Scientist: The surface this antibody Fv covers is a patch of strands and adjoining loops on translation initiation factor IF-5A from a Thorarchaeota archaeon.

The target sequence is: MMIDDEPCRVISMDKSKPGKHGAAKANIIAVGFFDNRKRNVIMPADRMVDVPVIDKRSATVIADTGENFSLMDSETFETYDIPKPIDQEILSQIELNCSVEVWDVMGRKVITRVKTA

The starting Fv is: VH: DVQLQESGPSLVKPSQTLSLTCSVTGDSITSKLWSWIRKFPGNRLEYMGYVYSRGYTNYNPSLKSRISITRDTSKNQYYLDLNSVTTEDTATYYCANPLFDYWGQGTLVTVSA VL: DIVLTQSPATLSVTPGNSVSLSCRASQSVSNKLHWYQQKSHESPRLLIKAASERMSGIPSRFSGSGSGTDFTLSINSVETEDFGMYFCQQWNDFPWTFGGGTKLEIK

Modelled complex:
């Protein structure tokens, strides 16, 4: 879902009704895909929200450039740089020539996992 | 249209260094992977390695420390150096990016005393 | 290194008949397998990328199938221009490797 123009993944949602005559509310906890920041949002339970478009791609790690990895897209063979993932468990699994899954979230890219053969 | 052309000697003596140049037109060598591939007598193909933008390289372990792939971006050329050659290194050498179907025409290099 | 075993080594066929060329990998390469054709005195030519995607300009009589360890290149109604060598190549694991090739020749 989009929160303040930032794509986030929902990690919990609770519905509540303040008082017996109040409108139902949803208490949503979400984490940003790119900043990994936790957000707490309360909104009407029936509110429609924007869902970001996610394109899932496969890529091969072809270089470690320090702050970035250089990847080669598995379908198009186009090369691009991507920031190293903040998640240390993912980062520790990445080696030269391994396959990774990349989510393209509204033009911004993140490595989400290391793929096994 | 992208074209790759190998150049260098056709005969090299054992223990010497085999050195080849690939001249690239129609694309910049500052992007994509730029490779050397060789075809032995008997039609066996071997992927030797690549140089990537910024000069990063990856080499076939079978060539160990004998191989070096370098580039000159001002000339839009990349190079193969293969040290300490033997007669087993006799092959047709291609500069290539096979994933994009870019191939040079190939150059036969014979290693013979 | 991943070994690609191509079979048969030589395939003799009468033009107009259909053939299948096999490529078997020693471990899974997912769909990261290309098929090349190489005629005498020419450079290789990419026919099929990613196991099954025919390259632009390649006749529809060529098709690829398979994933993981077992791959097939099929040629429906072989034409005289199709004779030559066929190689599979994997790019899942480095070093990237080629199969030993299948020679397609006239019967």
């Amino acid at each position: 879902m989009m929160i303040d123009d930032e794509p986030c993944r929902v990690i919990s949602m609770d519905k509540s009704k303040p008082g017996k005559h109040g409108a139902a509310k949803a208490n949503i906890i979400a984490v940003g895909f790119f900043d990994n920041r936790k957000r707490n949002v309360i909104m009407p339970a029936d509110r429609m929200v924007d869902v970001p478009v996610i394109d899932k791609r496969s890529a091969t790690v072809i270089a470690d450039t320090g702050e970035n990895f250089s990847l080669m897209d598995s379908e198009t063979f186009e090369t691009y740089d991507i920031p190293k993932p903040i998640d240390q468990e993912i980062l520790s699994q990445i080696e030269l020539n391994c396959s990774v899954e990349v989510w393209d979230v509204m033009g911004r890219k993140v490595i989400t996992r290391v793929k096994t053969a | 249209d992208v074209q790759l052309q190998e150049s260098g000697p056709s005969l090299v003596k054992p223990s010497q260094t085999l050195s080849l140049t690939c001249s690239v037109t129609g694309d910049s060598i500052t992007s994509k992977l730029w490779s050397w591939i060789r075809k032995f007598p008997g039609n066996r193909l071997e992927y030797m390695g690549y140089v990537y933008s910024r000069g990063y390289t990856n080499y076939n372990p079978s060539l160990k420390s004998r191989i070096s792939i370098t580039r000159d971006t001002s000339k839009n050329q990349y190079y193969l150096d293969l040290n300490s050659v033997t007669t087993e290194d006799t092959a047709t050498y291609y500069c290539a990016n096979p994933l994009f179907d870019y191939w040079g025409q190939g150059t036969l290099v014979t290693v013979s005393a | 290194d991943i070994v690609l075993t191509q079979s048969p080594a030589t395939l003799s066929v009468t033009p107009g008949n259909s053939v299948s060329l096999s490529c078997r990998a020693s471990q899974s390469v997912s769909n990261k397998l290309h098929w090349y054709q190489q005629k005498s005195h020419e450079s290789p030519r990419l026919l099929i990328k990613a196991a099954s995607e025919r390259m632009s300009g390649i006749p529809s009589r060529f098709s690829g199938s398979g994933s993981g360890t077992d791959f097939t290149l099929s040629i429906n109604s072989v034409e005289t221009e199709d004779f030559g060598m066929y190689f599979c190549q994997q790019w899942n694991d480095f070093p990237w490797t080629f199969g030993g090739g299948t020679k397609l020749e006239i019967k």

Numbering runs sequentially along each chain, not by an antibody scheme. What holds the two together?

Colleague: Every structure and outcome here is computed, with nothing measured at the bench. The second heavy-chain loop lies around target Ile62, while the third loops of both chains meet the hydrophobic side chains of target Met72 and Phe77.

Scientist: What about heavy-chain Leu33→Asn + Arg54→Asp? Leu33 rests on target Ile62 and Met72, and Arg54 forms a salt bridge with target Asp81.

Colleague: Predicted affinity falls sharply, so the starting design remains the parent, the one new variants are built on. No reliable pose emerges. A polar amide may suit the hydrophobic patch poorly, and aspartate may repel Asp81, but the effects can't be separated.

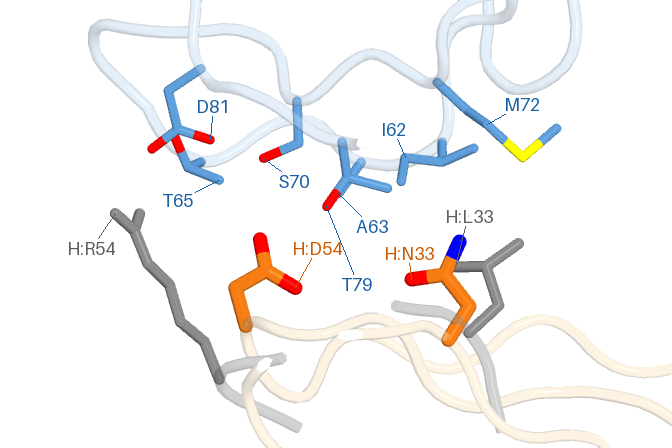
Heavy-chain Leu33→Asn + Arg54→Asp overlaid on the parent's pose near target Ile62, Met72 and Asp81, with old side chains gray, new ones orange and target residues blue. Each close-up shows one of several predicted models, with close polar atoms joined by dashes; the description keeps to bonds found in a majority of the models.

Scientist: And light-chain Phe94→Tyr, where the ring lies against target Asn97?

Colleague: It scores level with the parent, which is kept. Tyrosine makes the same contact, so its hydroxyl seems to add little. Elsewhere, light-chain Glu53 comes near the similarly charged target Glu75.

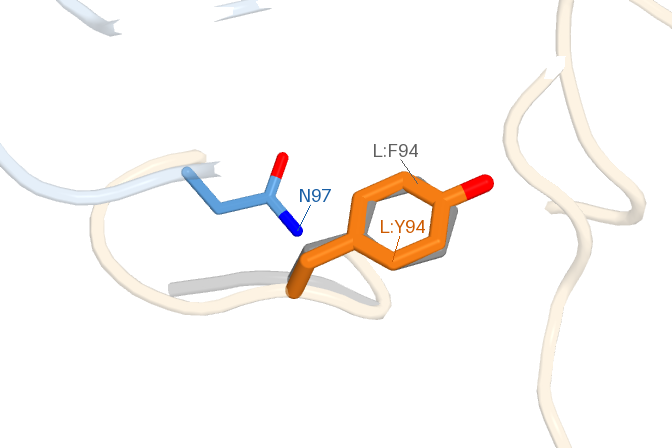
Light-chain Phe94→Tyr beside target Asn97.

Scientist: Heavy-chain Tyr50 hydrogen-bonds to the backbone of target Ile62. What does Tyr50→His do?

Colleague: That variant is expected to be a weaker binder, and its placement is uncertain. Histidine can form hydrogen bonds, but may be too short to reach that backbone.

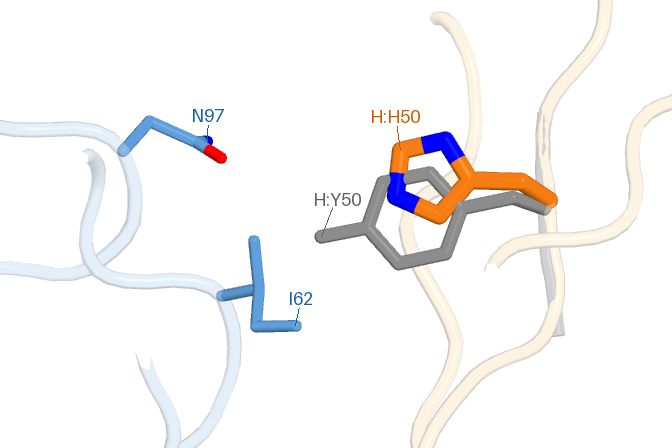
Heavy-chain Tyr50→His overlaid on the parent's pose near target Ile62 and Asn97.

Scientist: How about heavy-chain Asn58→Val? The asparagine hydrogen-bonds to target Asn97.

Colleague: It scores far below the parent, with no trustworthy pose. Valine's side chain cannot make that bond, and its branched, nonpolar shape may fit badly beside the target's amide.

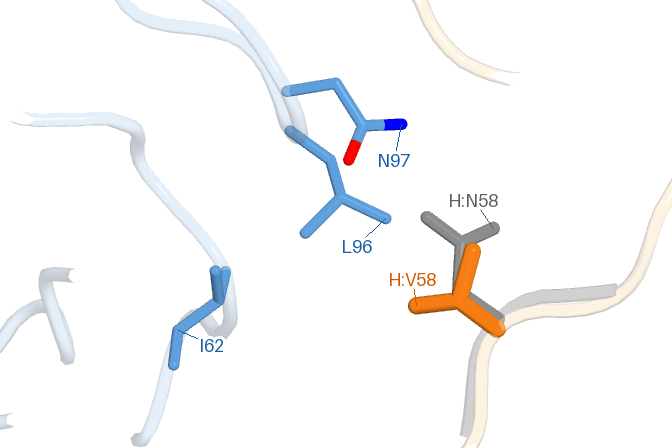
Heavy-chain Asn58→Val overlaid on the parent's pose near target Leu96 and Asn97.

Scientist: And heavy-chain Asn58→Gly + light-chain Asn92→Leu? The first has that same bond, while the second only grazes target Asn97, Ser99 and Ala117.

Colleague: Predicted affinity rises sharply, and this becomes the parent. The pose shifts. Light-chain Leu92 makes a backbone hydrogen bond to target Ser99. Heavy-chain Gly58 hardly reaches target Asn97, but heavy-chain Tyr50 now bonds to it and presses against target Ile62. Heavy-chain Arg54 loses its salt bridge, and light-chain Lys32 replaces light-chain Trp91 against target Ser74. Glycine, unlike valine, may leave room for this rearrangement, though neither change can be credited alone.

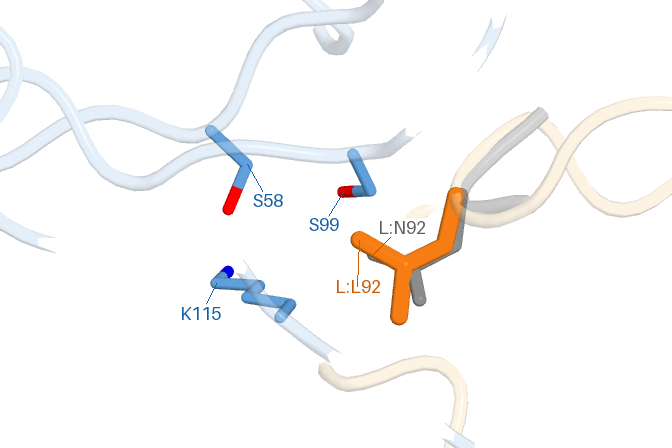
Light-chain Asn92→Leu near target Ser58, Ser99 and Lys115, with the old binder overlaid on the new pose.

Scientist: What happens with heavy-chain Phe100→Met + light-chain Phe94→Gln? Phe100 now has no lasting target contact, and Phe94 still lies against target Asn97.

Colleague: The variant is expected to be a much weaker binder and can't be placed reliably. Since tyrosine is tolerated at light-chain 94, a ring may matter there. Phe100 could also support the antibody's own loops.

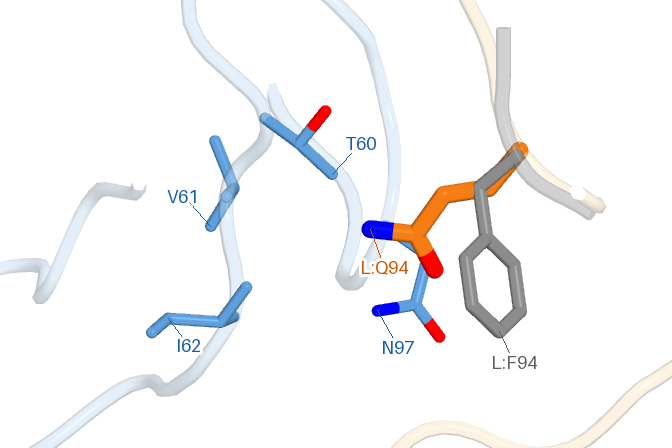
Light-chain Phe94→Gln overlaid on the parent's pose near target Thr60, Ile62 and Asn97.

Scientist: What of heavy-chain Gly58→Tyr, where glycine just brushes target Asn97?

Colleague: Predicted affinity falls a long way, leaving no dependable pose. A large ring probably crowds this spot, which fits the idea that the parent needs space here.

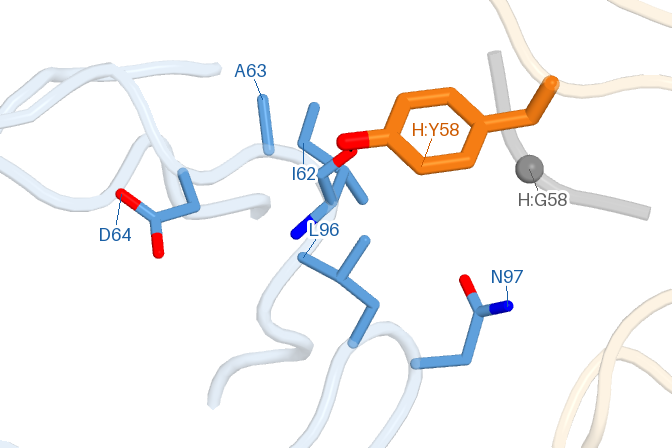
Heavy-chain Gly58→Tyr near target Ile62, Asp64, Leu96 and Asn97.

Scientist: Take heavy-chain Tyr52→Val + Leu99→Glu. Tyr52 covers target Ile62, Ala63, Ser70 and Thr79, and Leu99 touches target Phe77.

Colleague: This pair scores far below the parent, and its contacts are unresolved. Valine probably can't span what the ring covers, and burying a charge against phenylalanine is usually costly. Either could be responsible.

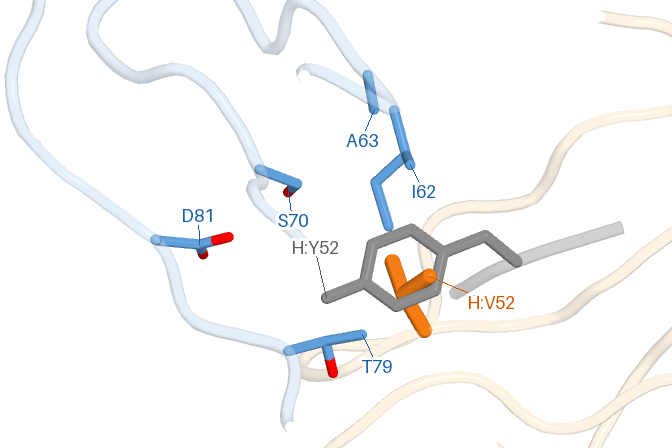
Heavy-chain Tyr52→Val near target Ile62, Ala63, Ser70 and Thr79.

Scientist: And light-chain Lys49→Asn + Phe94→His? Lys49, in the framework, skims target Glu75, while Phe94 meets target Asn97.

Colleague: A much weaker binder is expected, with no convincing pose. Removing a positive charge near Glu75 may hurt, or the smaller, more polar histidine ring may substitute poorly for phenylalanine.

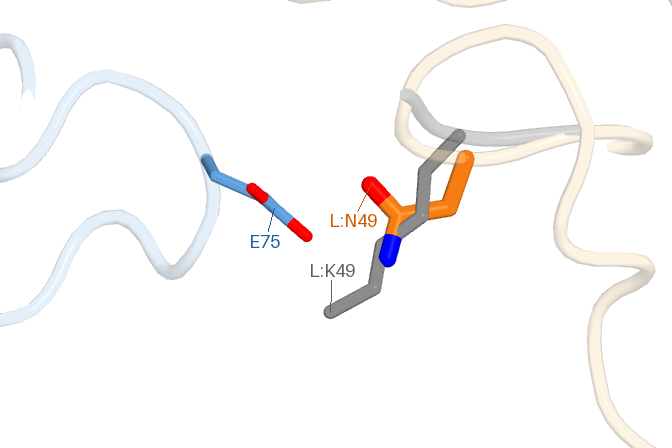
Light-chain Lys49→Asn overlaid on the parent's pose near target Glu75.

Scientist: How does heavy-chain Pro98→Gly + light-chain Trp96→Tyr fare? Pro98 grazes target Phe77, and Trp96 sits on target Thr60 and Met72.

Colleague: Predicted affinity falls steeply, and the binding geometry is unclear. Glycine may loosen a loop that proline stiffens, while tyrosine offers Met72 less surface than tryptophan does.

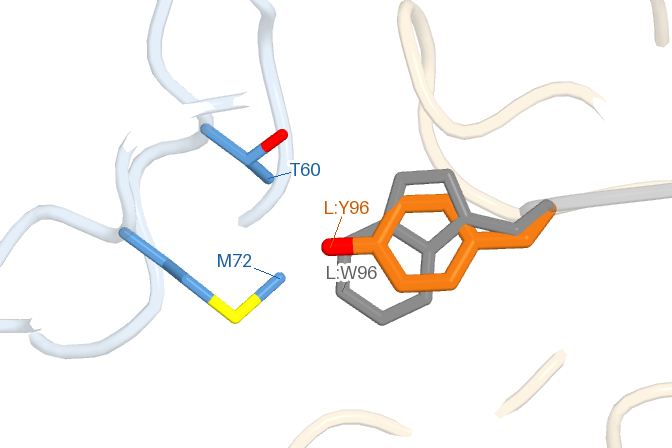
Light-chain Trp96→Tyr overlaid on the parent's pose near target Thr60 and Met72.

Scientist: What about heavy-chain Leu33→His + Pro98→Gly? That involves the same proline, plus the leucine resting on target Ile62.

Colleague: It scores far below the parent, without a settled pose. Histidine may be too polar beside Ile62. The glycine is common to this variant and the previous one, which makes it suspect, but neither isolates it.

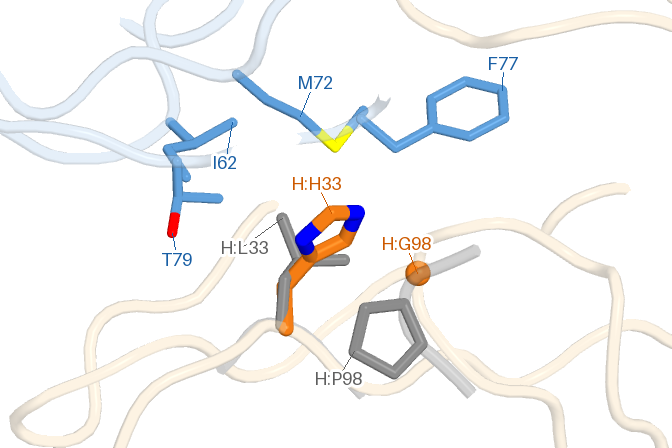
Heavy-chain Leu33→His + Pro98→Gly overlaid on the parent's pose near target Ile62, Met72 and Phe77.

Scientist: And heavy-chain Tyr50→Gly + Pro98→Ile? Tyr50 bonds to target Ile62 and Asn97, and Pro98 has its glancing contact with target Phe77.

Colleague: That is expected to be a far weaker binder, and no clear pose appears. Glycine removes both the ring and its bonding hydroxyl, a plausible cause, though losing proline may also distort the third heavy-chain loop.

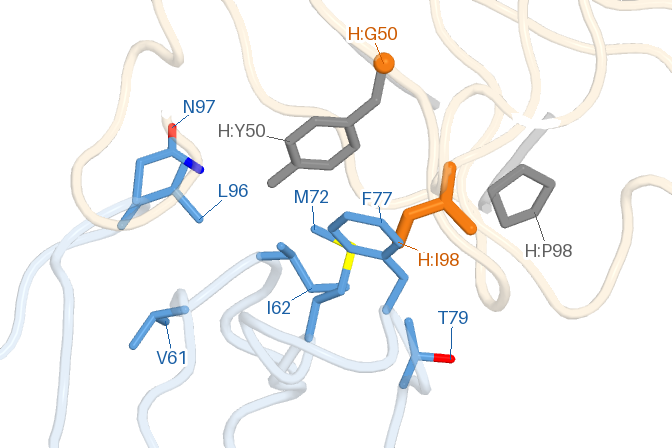
Heavy-chain Tyr50→Gly + Pro98→Ile overlaid on the parent's pose near target Ile62, Phe77 and Asn97.

Scientist: Light-chain Asp93 only brushes target Ser99. What does Asp93→Trp do?

Colleague: Predicted affinity rises, and this variant takes over as parent. Tryptophan lies across target Ser99 and the terminal Lys115, Thr116 and Ala117. Its broad ring probably helps by covering surface that the short aspartate leaves exposed.

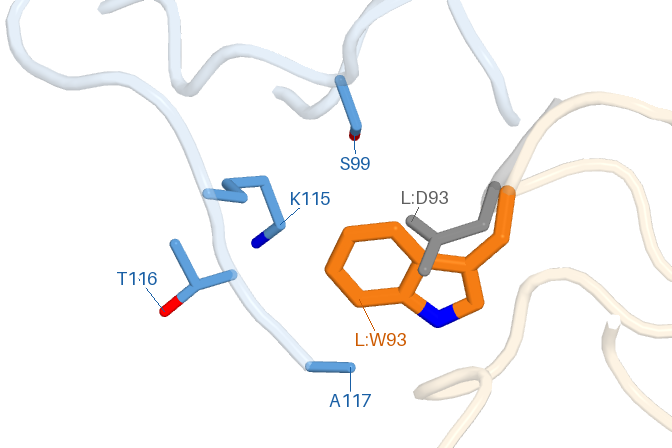
Light-chain Asp93→Trp near target Ser99, Lys115, Thr116 and Ala117.

Scientist: How about light-chain Lys32→Arg + Ala50→His? Lys32 touches target Ser74 and forms a salt bridge with target Glu75, which Ala50 also contacts.

Colleague: It scores far below the parent. Arg32 hydrogen-bonds to the backbone of Ser74, and His50 to that of Glu75 while touching target Phe77. Heavy-chain Leu33 also gains contact with target Met72. However, the salt bridge is gone, and light-chain Trp91 leaves Phe77. Those losses may outweigh the new bonds, but the contacts don't fully explain so large a drop.

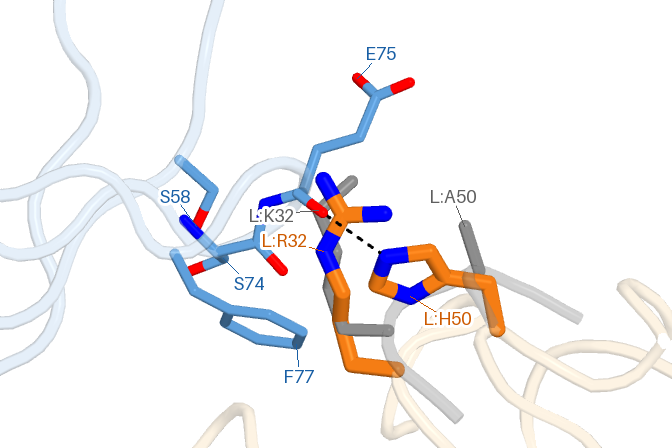
Light-chain Lys32→Arg + Ala50→His near target Ser74, Glu75 and Phe77.

Scientist: And light-chain Ser30→Asp + His34→Val? Ser30 makes no consistent contact, and His34 leans on target Phe77.

Colleague: This is expected to be a stronger binder, and both changes are kept. Asp30 forms a salt bridge with target Lys115, while Val34 scarcely reaches Phe77. The charge pairing is a plausible contributor, but its share can't be separated from valine's.

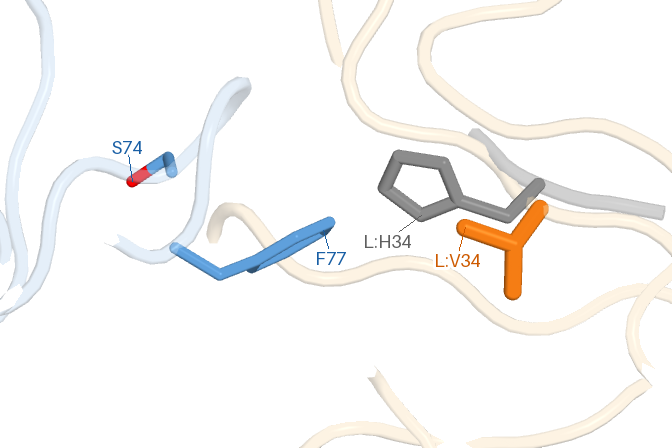
Light-chain His34→Val near target Ser74 and Phe77.

Scientist: Which design comes out best overall?

Colleague: That one, carrying heavy-chain Asn58→Gly and light-chain Ser30→Asp + His34→Val + Asn92→Leu + Asp93→Trp. It scores far above the start, with a confidently predicted interface.

Its sequence is: VH: DVQLQESGPSLVKPSQTLSLTCSVTGDSITSKLWSWIRKFPGNRLEYMGYVYSRGYTGYNPSLKSRISITRDTSKNQYYLDLNSVTTEDTATYYCANPLFDYWGQGTLVTVSA VL: DIVLTQSPATLSVTPGNSVSLSCRASQSVDNKLVWYQQKSHESPRLLIKAASERMSGIPSRFSGSGSGTDFTLSINSVETEDFGMYFCQQWLWFPWTFGGGTKLEIK

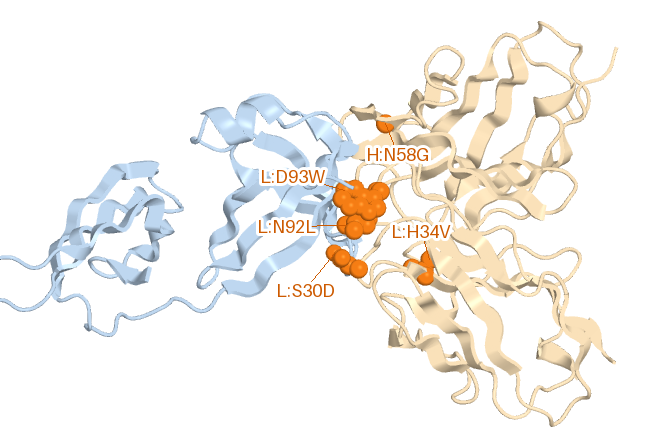
The whole final complex, with the target pale blue, the binder pale orange and side chains that differ from the start as orange spheres.

Scientist: So what does this target want from a binder?

Colleague: The predictions favor a hydrophobic and aromatic center. Heavy-chain Leu33, Tyr50 and Tyr52 cover target Ile62, with Tyr50 also bonding to its backbone and to target Asn97. Heavy-chain Leu99 and light-chain Trp91 and Trp96 cover the patch formed by target Met72 and Phe77. Beside target Asn97, phenylalanine or tyrosine suits light-chain 94, and glycine is favored at heavy-chain 58, together with leucine at light-chain 92.

At the rim, they favor tryptophan at light-chain 93 against the target's terminal residues. The best design also matches charges there, pairing light-chain Asp30 with target Lys115 and light-chain Lys32 with target Glu75.

They disfavor valine or tyrosine at heavy-chain 58 and histidine at heavy-chain 50. Less certainly, because those changes come in pairs, they argue against polar or charged replacements for the central leucines, shrinking the aromatic side chains, removing heavy-chain Pro98, and enlarging light-chain Lys32 and Ala50 together.